Engineer: This site on the alpha-1,2-fucosyltransferase of Bacteroides uniformis mixes large aromatic side chains with charged and hydrogen-bonding groups. A binder has to cover the rings without stranding their polar neighbours.

The target is: MSSYTRDVLNQIEKTPNSVSLHVRRGDYLKPDFEGLSKCCPNDYFERAIQYMKEHMDTPVFYVFSDDMDYVKENIKLEDAFYIDGNRGNDSWQDMFLMSSCNHNIIANSTFSWWSAFLNSHDNKIVIAPKRWWYYFETDDVVPEEWIRM

The starting design, a two-helix minibinder of 63 residues, is: MDIDEVLREGREIMRALYSKILEHPEGKENYKKISKFVEKDLTQDEEGIRKVVEVKRERRKRR

The two are predicted to dock like this:
């Protein structure tokens, strides 16, 4: 585990209400990936962020994305840390960090789904998109206790 | 936690999702175009999951 990841983990552990936010863009932006990319519009992230703000005191967001410039320009956050020091073979360390947050906002991406699934906090709030494929709702992809938006 | 059991459970969930996509007419055609990407993504996820579980286990032992 890198020193960068250890420093971020230490910060997360000092945060009473840490919330991971994962935004998947990369290959989802390719023409053939419309069925995946349309499932997480910006208003999904905005609604999920608002939910966390309404249900806990002073949430702090830890943002993970393969397109951090897009996130900074298009998703408004005031109390956020942008985690972009892990790439390639080190991407598993982002999964570890997301799974270490108290709560999770995930994309329709198996990467962030596993991050939230491996989160062992008993009182975690996990918000997931209600569609994993744009053309139909996918009620049985996520555990029943997770919130679909 | 048994890592092989966790991975098996997750694979079953994801397999069920992709089976549903294949049953839907518009999903089926679109999925054919991206299926190799999906399979590669799932393989990379499993490698990462094993590392995450190992690190969590090691940290639990030190505490």
């Amino acid at each position: 585990m890198s020193s960068y990841t250890r420093d971020v983990l230490n910060q997360i552990e000092k945060t009473p209400n840490s919330v991971s936010l994962h935004v998947r863009r990369g290959d989802y932006l390719k023409p053939d990936f419309e069925g995946l990319s349309k499932c997480c519009p910006n208003d999904y992230f905005e609604r999920a962020i608002q939910y966390m703000k309404e249900h806990m005191d002073t949430p702090v967001f830890y943002v993970f994305s393969d397109d951090m410039d897009y996130v900074k320009e298009n998703i408004k956050l005031e109390d956020a840390f942008y985690i972009d020091g892990n790439r390639g073979n080190d991407s598993w360390q982002d999964m570890f960090l997301m799974s270490s947050c108290n709560h999770n906002i995930i994309a329709n991406s198996t990467f962030s789904w596993w991050s939230a699934f491996l989160n062992s906090h008993d009182n975690k709030i996990v918000i997931a998109p209600k569609r994993w494929w744009y053309y139909f709702e996918t009620d049985d992809v996520v555990p029943e206790e997770w919130i679909r938006m | 936690m048994d890592i092989d059991e966790v991975l098996r459970e997750g694979r079953e969930i994801m397999r069920a999702l992709y089976s549903k996509i294949l049953e839907h007419p518009e999903g089926k055609e679109n999925y054919k175009k991206i299926s190799k990407f999906v399979e590669k993504d799932l393989t990379q996820d499993e490698e990462g999951i094993r590392k995450v579980v190992e690190v969590k286990r090691e940290r639990r032992k030190r505490r």

Analyst: Every structure and outcome here reflects how a computational model sees the interface, and none is a laboratory measurement. Each candidate is compared with the parent, the best design so far.

Engineer: In the binder's second helix, G48 only grazes target W92 and M95. What does G48D do?

Analyst: It scores above the start and becomes the parent. The aspartate rests against both residues and hydrogen-bonds to target S91, probably filling space that glycine leaves empty.

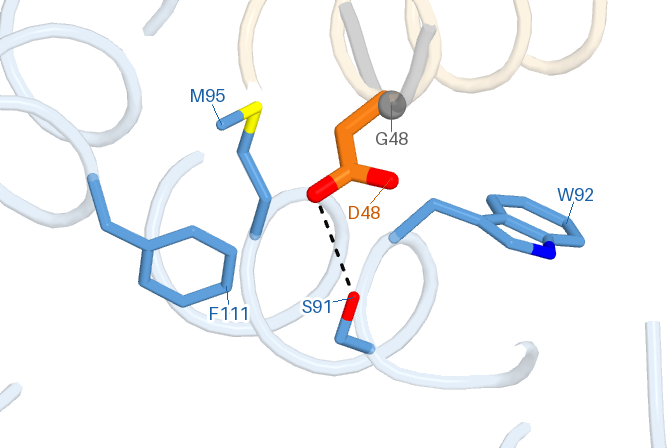
G48D beside target S91, W92 and M95, with the old side chain gray, the new one orange and target residues blue. These views use one predicted model apiece and draw its polar contacts as dashes; the description keeps to bonds found in a majority of the models.

Engineer: What about L7V/G27Y/I34P? Binder L7 and G27 brush target W114 and W133 respectively, while I34 lies against target D32, F33, L36 and W133.

Analyst: This candidate probably falls behind in the prediction, so the parent stays. The tyrosine meets target W133, but the proline holds no lasting contact. It may also distort the second helix, though its effect is not isolated.

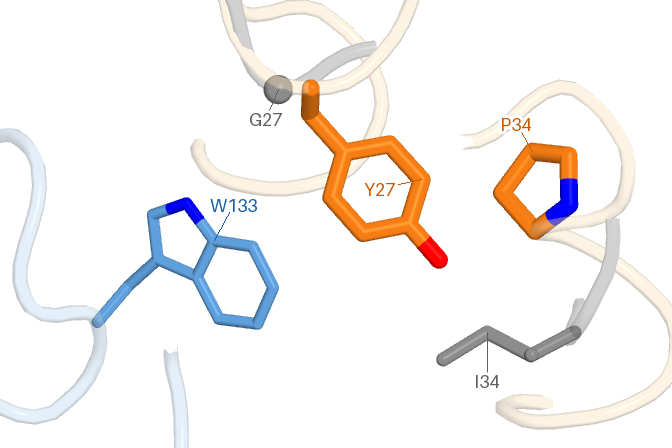
I34P and G27Y near target W133, with the old binder laid onto the new pose.

Engineer: And I13R/K20R/F37L? Binder I13 touches target W113 and V141, K20 meets target F136 and pairs with D140, and F37 covers target R24, D27 and F33.

Analyst: The trio is predicted to bind more tightly and is carried forward. Binder R13 keeps W113 and hydrogen-bonds to the target backbone at D140 and V142. R20 keeps F136 without the salt bridge, and L37 fits against target D27, Y28 and F33. The backbone bonds may help, but the replacements share the credit.

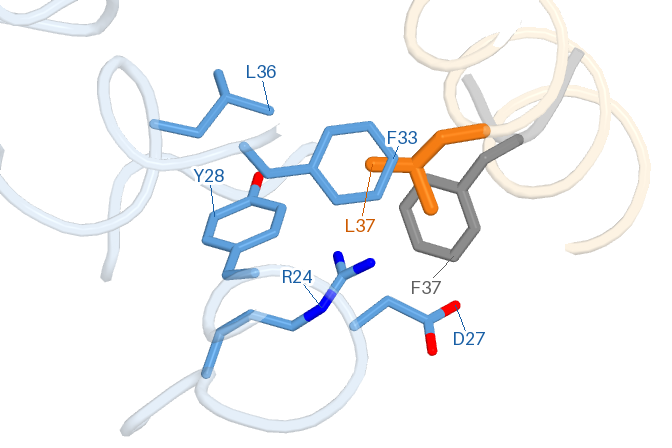
F37L among target R24, D27, Y28 and F33.

Engineer: Binder D41 forms a salt bridge with target R24. How does D41Q fare?

Analyst: It scores below the parent. Glutamine still hydrogen-bonds to R24, which suggests that the negative charge itself matters.

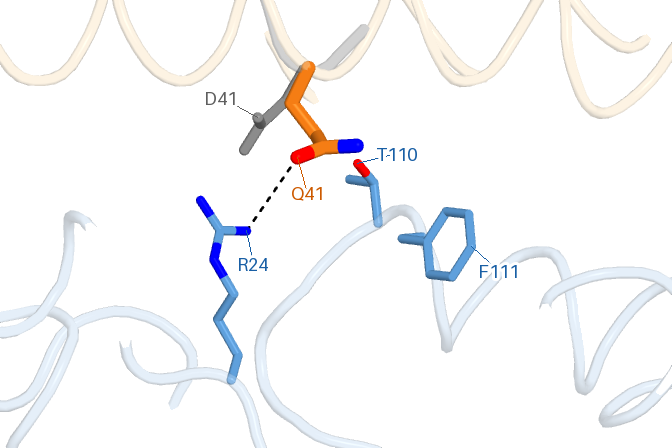
D41Q near target R24, T110 and F111.

Engineer: Take L17A/K51E/V52I. Binder L17 contacts target W132 and V141, K51 contacts target W92, and V52 sits among target W92, M95, F96 and L118.

Analyst: Predicted binding is weaker. The glutamate retains W92, the isoleucine loses it, and the alanine only skims the target. Reduced hydrophobic coverage is a plausible cause.

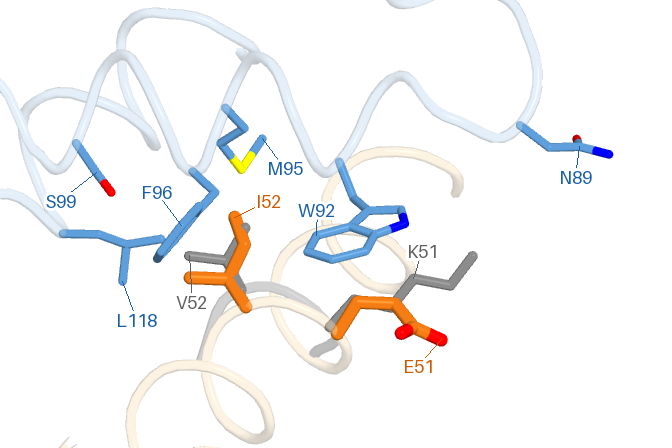
V52I and K51E with target W92, M95, F96 and L118.

Engineer: What happens with D48Y/K51F? Both old residues touch target W92, and binder D48 hydrogen-bonds to its backbone and to target S91.

Analyst: The pair comes out behind in the prediction. Both new rings contact W92 and the tyrosine reaches target F111, but the aspartate's hydrogen bonds disappear. Extra bulk seems a poor exchange for them.

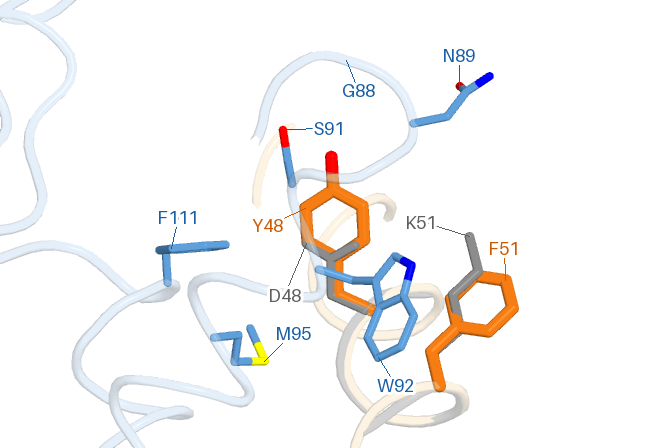
D48Y and K51F beside target S91, W92, M95 and F111.

Engineer: Consider R13P/L37F/D45G. Binder R13 bonds to the target backbone, L37 meets target D27, Y28 and F33, and D45 bonds to target T110 and touches W114.

Analyst: This scores below the parent. The phenylalanine finds target Y28, F33 and L36, but proline and glycine give up those hydrogen bonds. Both can also destabilize helices, which may add to the cost.

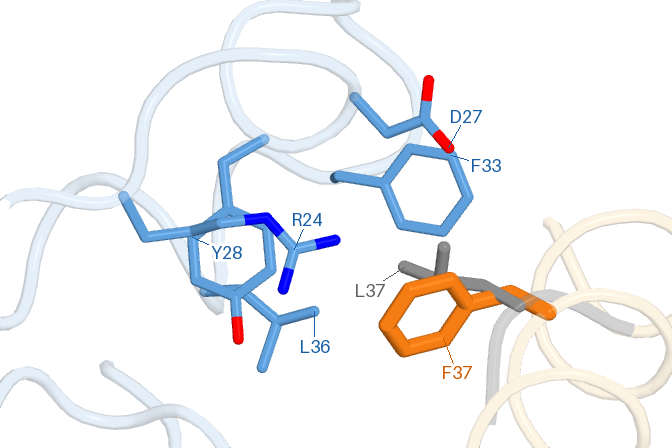
L37F near target D27, Y28, F33 and L36.

Engineer: Binder Q44 and R63 make only glancing contact with target S91 and E13 respectively. What does Q44F/R63Q give?

Analyst: It lands far behind in the prediction. Neither new residue settles against the target, and binder L7, L37 and L42 each lose a contact. The local changes do not explain so large a drop.

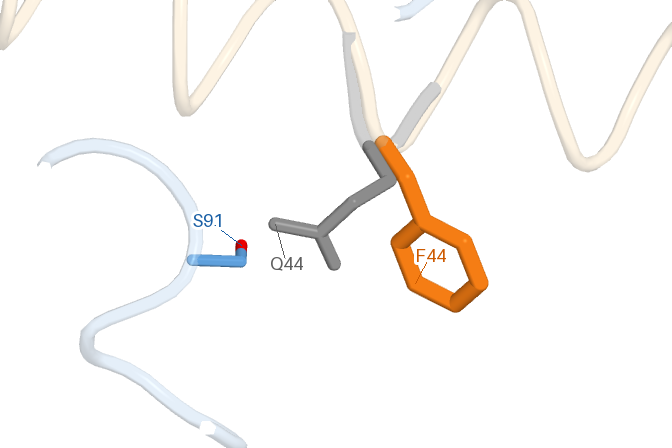
Q44F near target S91.

Engineer: How about V6I/K33S? Binder V6 rests on target W114 and F117, while K33 touches target F33 and forms a salt bridge with D32.

Analyst: It comes out ahead in the prediction and becomes the parent. Isoleucine meets the same rings, and serine keeps F33 while hydrogen-bonding to D32. Fuller packing or the compact polar contact could be responsible.

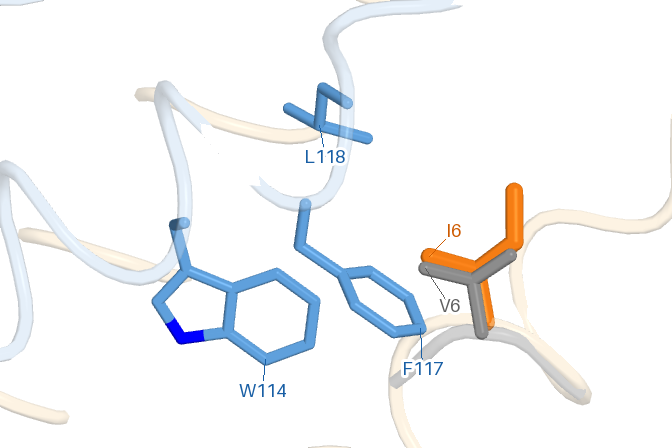
V6I beside target W114, F117 and L118.

Engineer: Binder E26 lies against target W133 and Y135. What follows from E26Q?

Analyst: The prediction is about level, so the parent stays. Glutamine keeps only Y135, suggesting that neither the charge nor this W133 contact is essential.

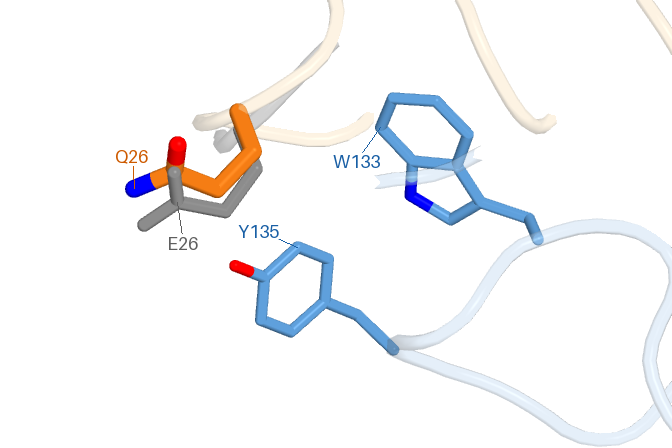
E26Q beside target W133 and Y135.

Engineer: And N30H, where the binder's asparagine touches target D32?

Analyst: It scores about the same and is not kept. Histidine adds a hydrogen bond to D32, apparently an acceptable polar substitute with no net benefit.

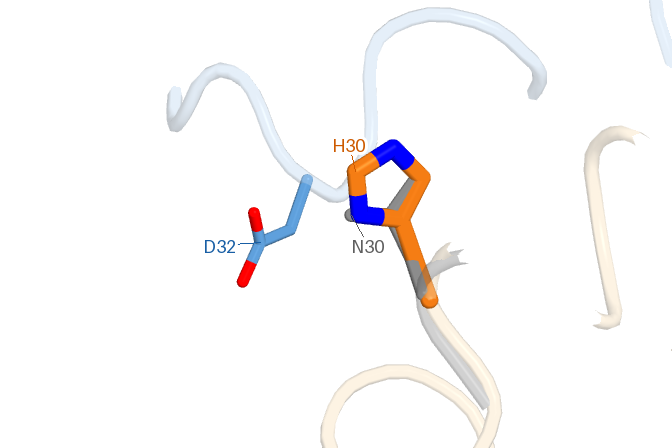
N30H next to target D32.

Engineer: Binder L17 still contacts target W132 and V141. What does L17V do?

Analyst: Predicted binding is essentially unchanged, and leucine stays. Valine holds both contacts and adds target T138, so a somewhat smaller hydrophobic residue appears sufficient.

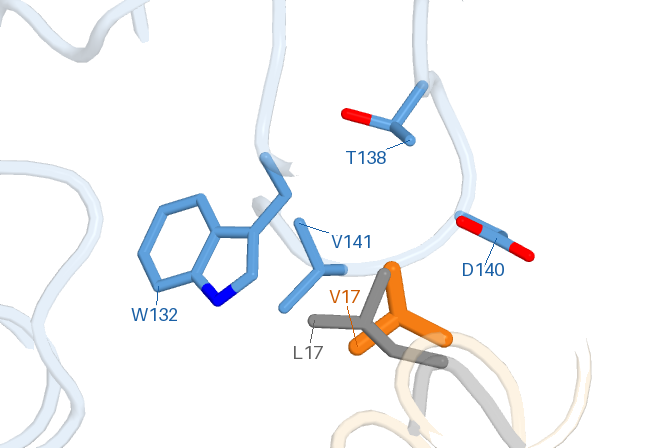
L17V among target W132, T138 and V141.

Engineer: What about E23A/G27A/I34V? Binder E23 has no stable partner, G27 grazes target W133, and I34 touches target F33 and W133.

Analyst: That candidate scores far below the parent. Binder A23 remains out of contact, A27 meets W133, and V34 loses that ring. Binder I6 also loses target W114. Altered packing around W133 may shift the whole binder.

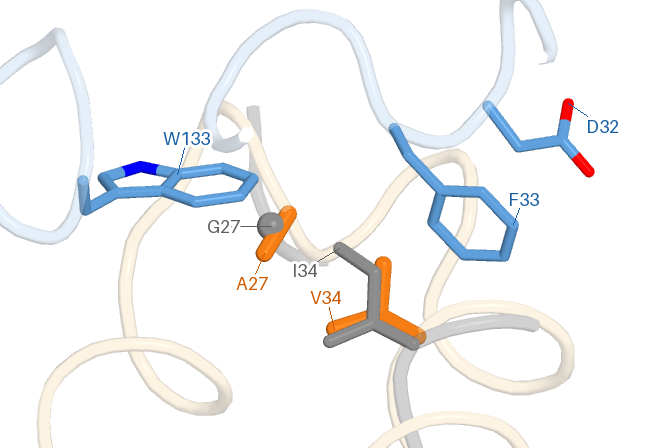
I34V and G27A with target D32, F33 and W133.

Engineer: Binder E54 has no lasting target contact. How does E54G compare?

Analyst: The two roughly tie in the prediction, and the parent stands. Glycine makes no lasting contact either, so this position probably contributes little to the interface.

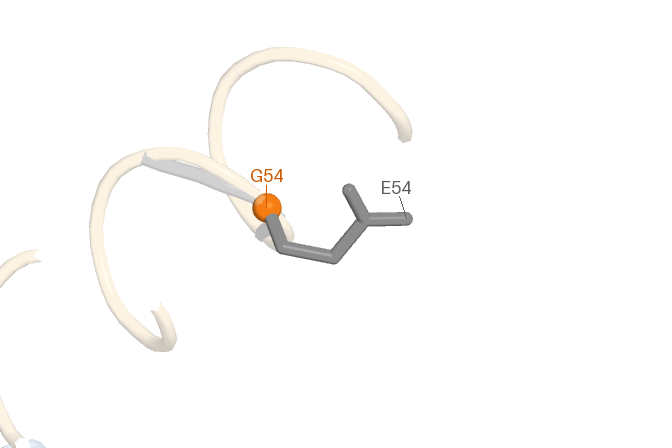
E54G, with no target residue close enough to be drawn.

Engineer: Take D41K/I49M. Binder D41 pairs with target R24, and I49 nestles among target M95, W114 and L118.

Analyst: It is predicted to bind more weakly. Lysine bonds to target S109 but puts a positive charge beside R24, while methionine loses M95. Repulsion would fit the charge preference suggested by D41Q, although either replacement could contribute.

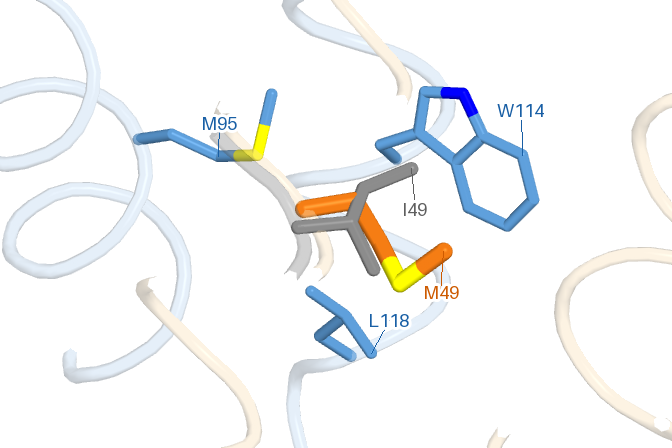
I49M among target M95, W114 and L118.

Engineer: Binder S33 hydrogen-bonds to target D32 and touches F33. What does S33D change?

Analyst: The prediction puts it behind the parent. Aspartate touches both residues, but the hydrogen bond gives way to neighbouring negative charges, which likely repel.

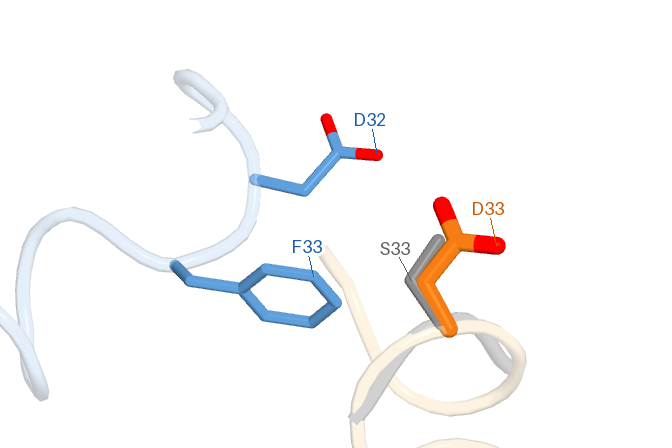
S33D beside target D32 and F33.

Engineer: Back at binder N30, against target D32, what about N30L?

Analyst: Predicted binding is far weaker. Leucine still touches D32, while binder R13 and H24 lose hydrogen bonds elsewhere. Since histidine is tolerated, the likely problem is covering a carboxylate with a nonpolar group.

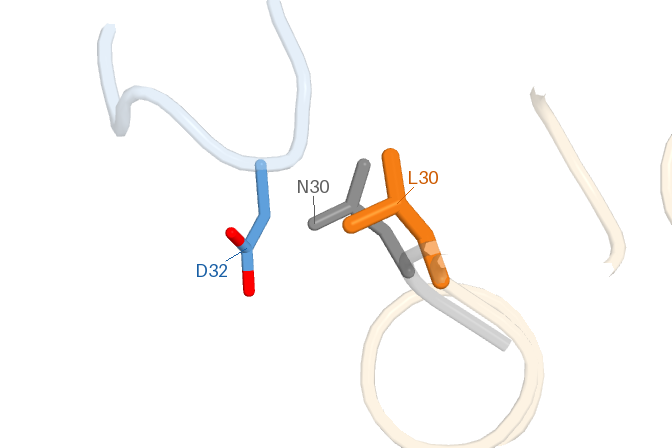
N30L next to target D32.

Engineer: And G27A/I34V/V55L? Binder G27 skims target W133, I34 meets target F33 and W133, and V55 lies on target W92 and F96.

Analyst: It comes out far behind in the prediction. Leucine adds target M1, and again the alanine gains W133 as the valine loses it. G27A/I34V is common to two large drops, making that pair the likely cause, though its members are never separated.

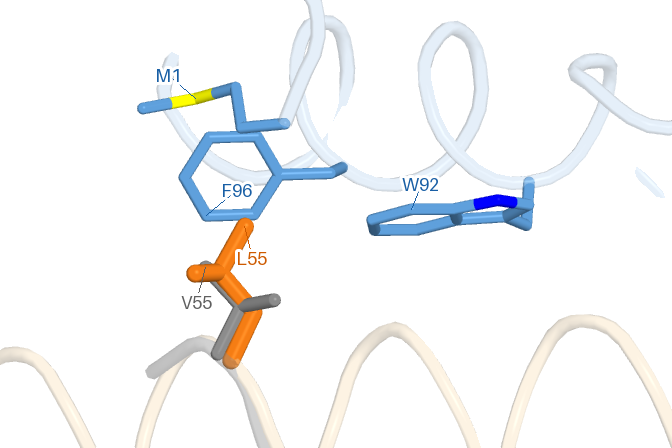
V55L with target M1, W92 and F96.

Engineer: Which design is best overall?

Analyst: The one carrying V6I/I13R/K20R/K33S/F37L/G48D scores far above the start, with a confidently predicted interface.

Its sequence is: MDIDEILREGRERMRALYSRILEHPEGKENYKSISKLVEKDLTQDEEDIRKVVEVKRERRKRR

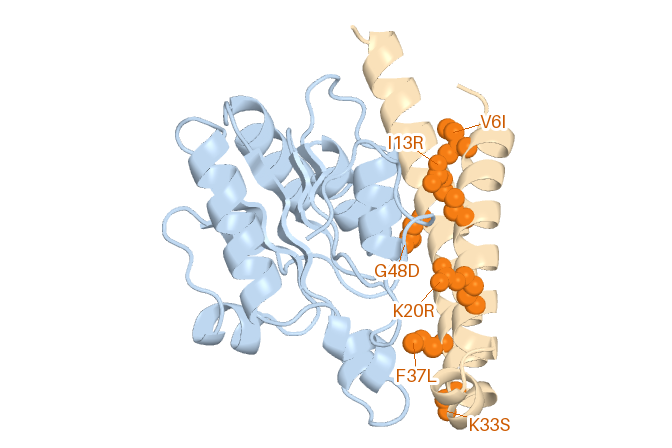
The whole final complex, with the target pale blue, the binder pale orange and side chains that differ from the start as orange spheres.

Engineer: What does this target want from a binder?

Analyst: The predictions favor hydrophobic coverage of its rings, with polar partners placed between them. On the first helix, binder I6, M14, L17 and I21 cover target W113, W114, F117, W132, W133 and F136, with valine also tolerated at 17. On the second, binder I34 and L37 meet target F33, while binder I49, V52 and V55 cover the target patch of W92, M95, F96 and L118.

The clearest polar preferences come from single replacements. They favor an acid at binder 41 facing target R24, aspartate at 48 by target S91, and, near target D32, a polar residue at 30 and serine over aspartate at 33. Binder R13 reaching the target backbone and D45 bonding to target T110 also belong to the favored design, though their evidence comes from combined replacements.

The predictions argue against like charges beside target R24 or D32, leucine at binder 30, and the combinations G27A/I34V and Q44F/R63Q. More tentatively, they disfavor proline or glycine at helical positions that contact the target, and trading hydrogen bonds for aromatic bulk.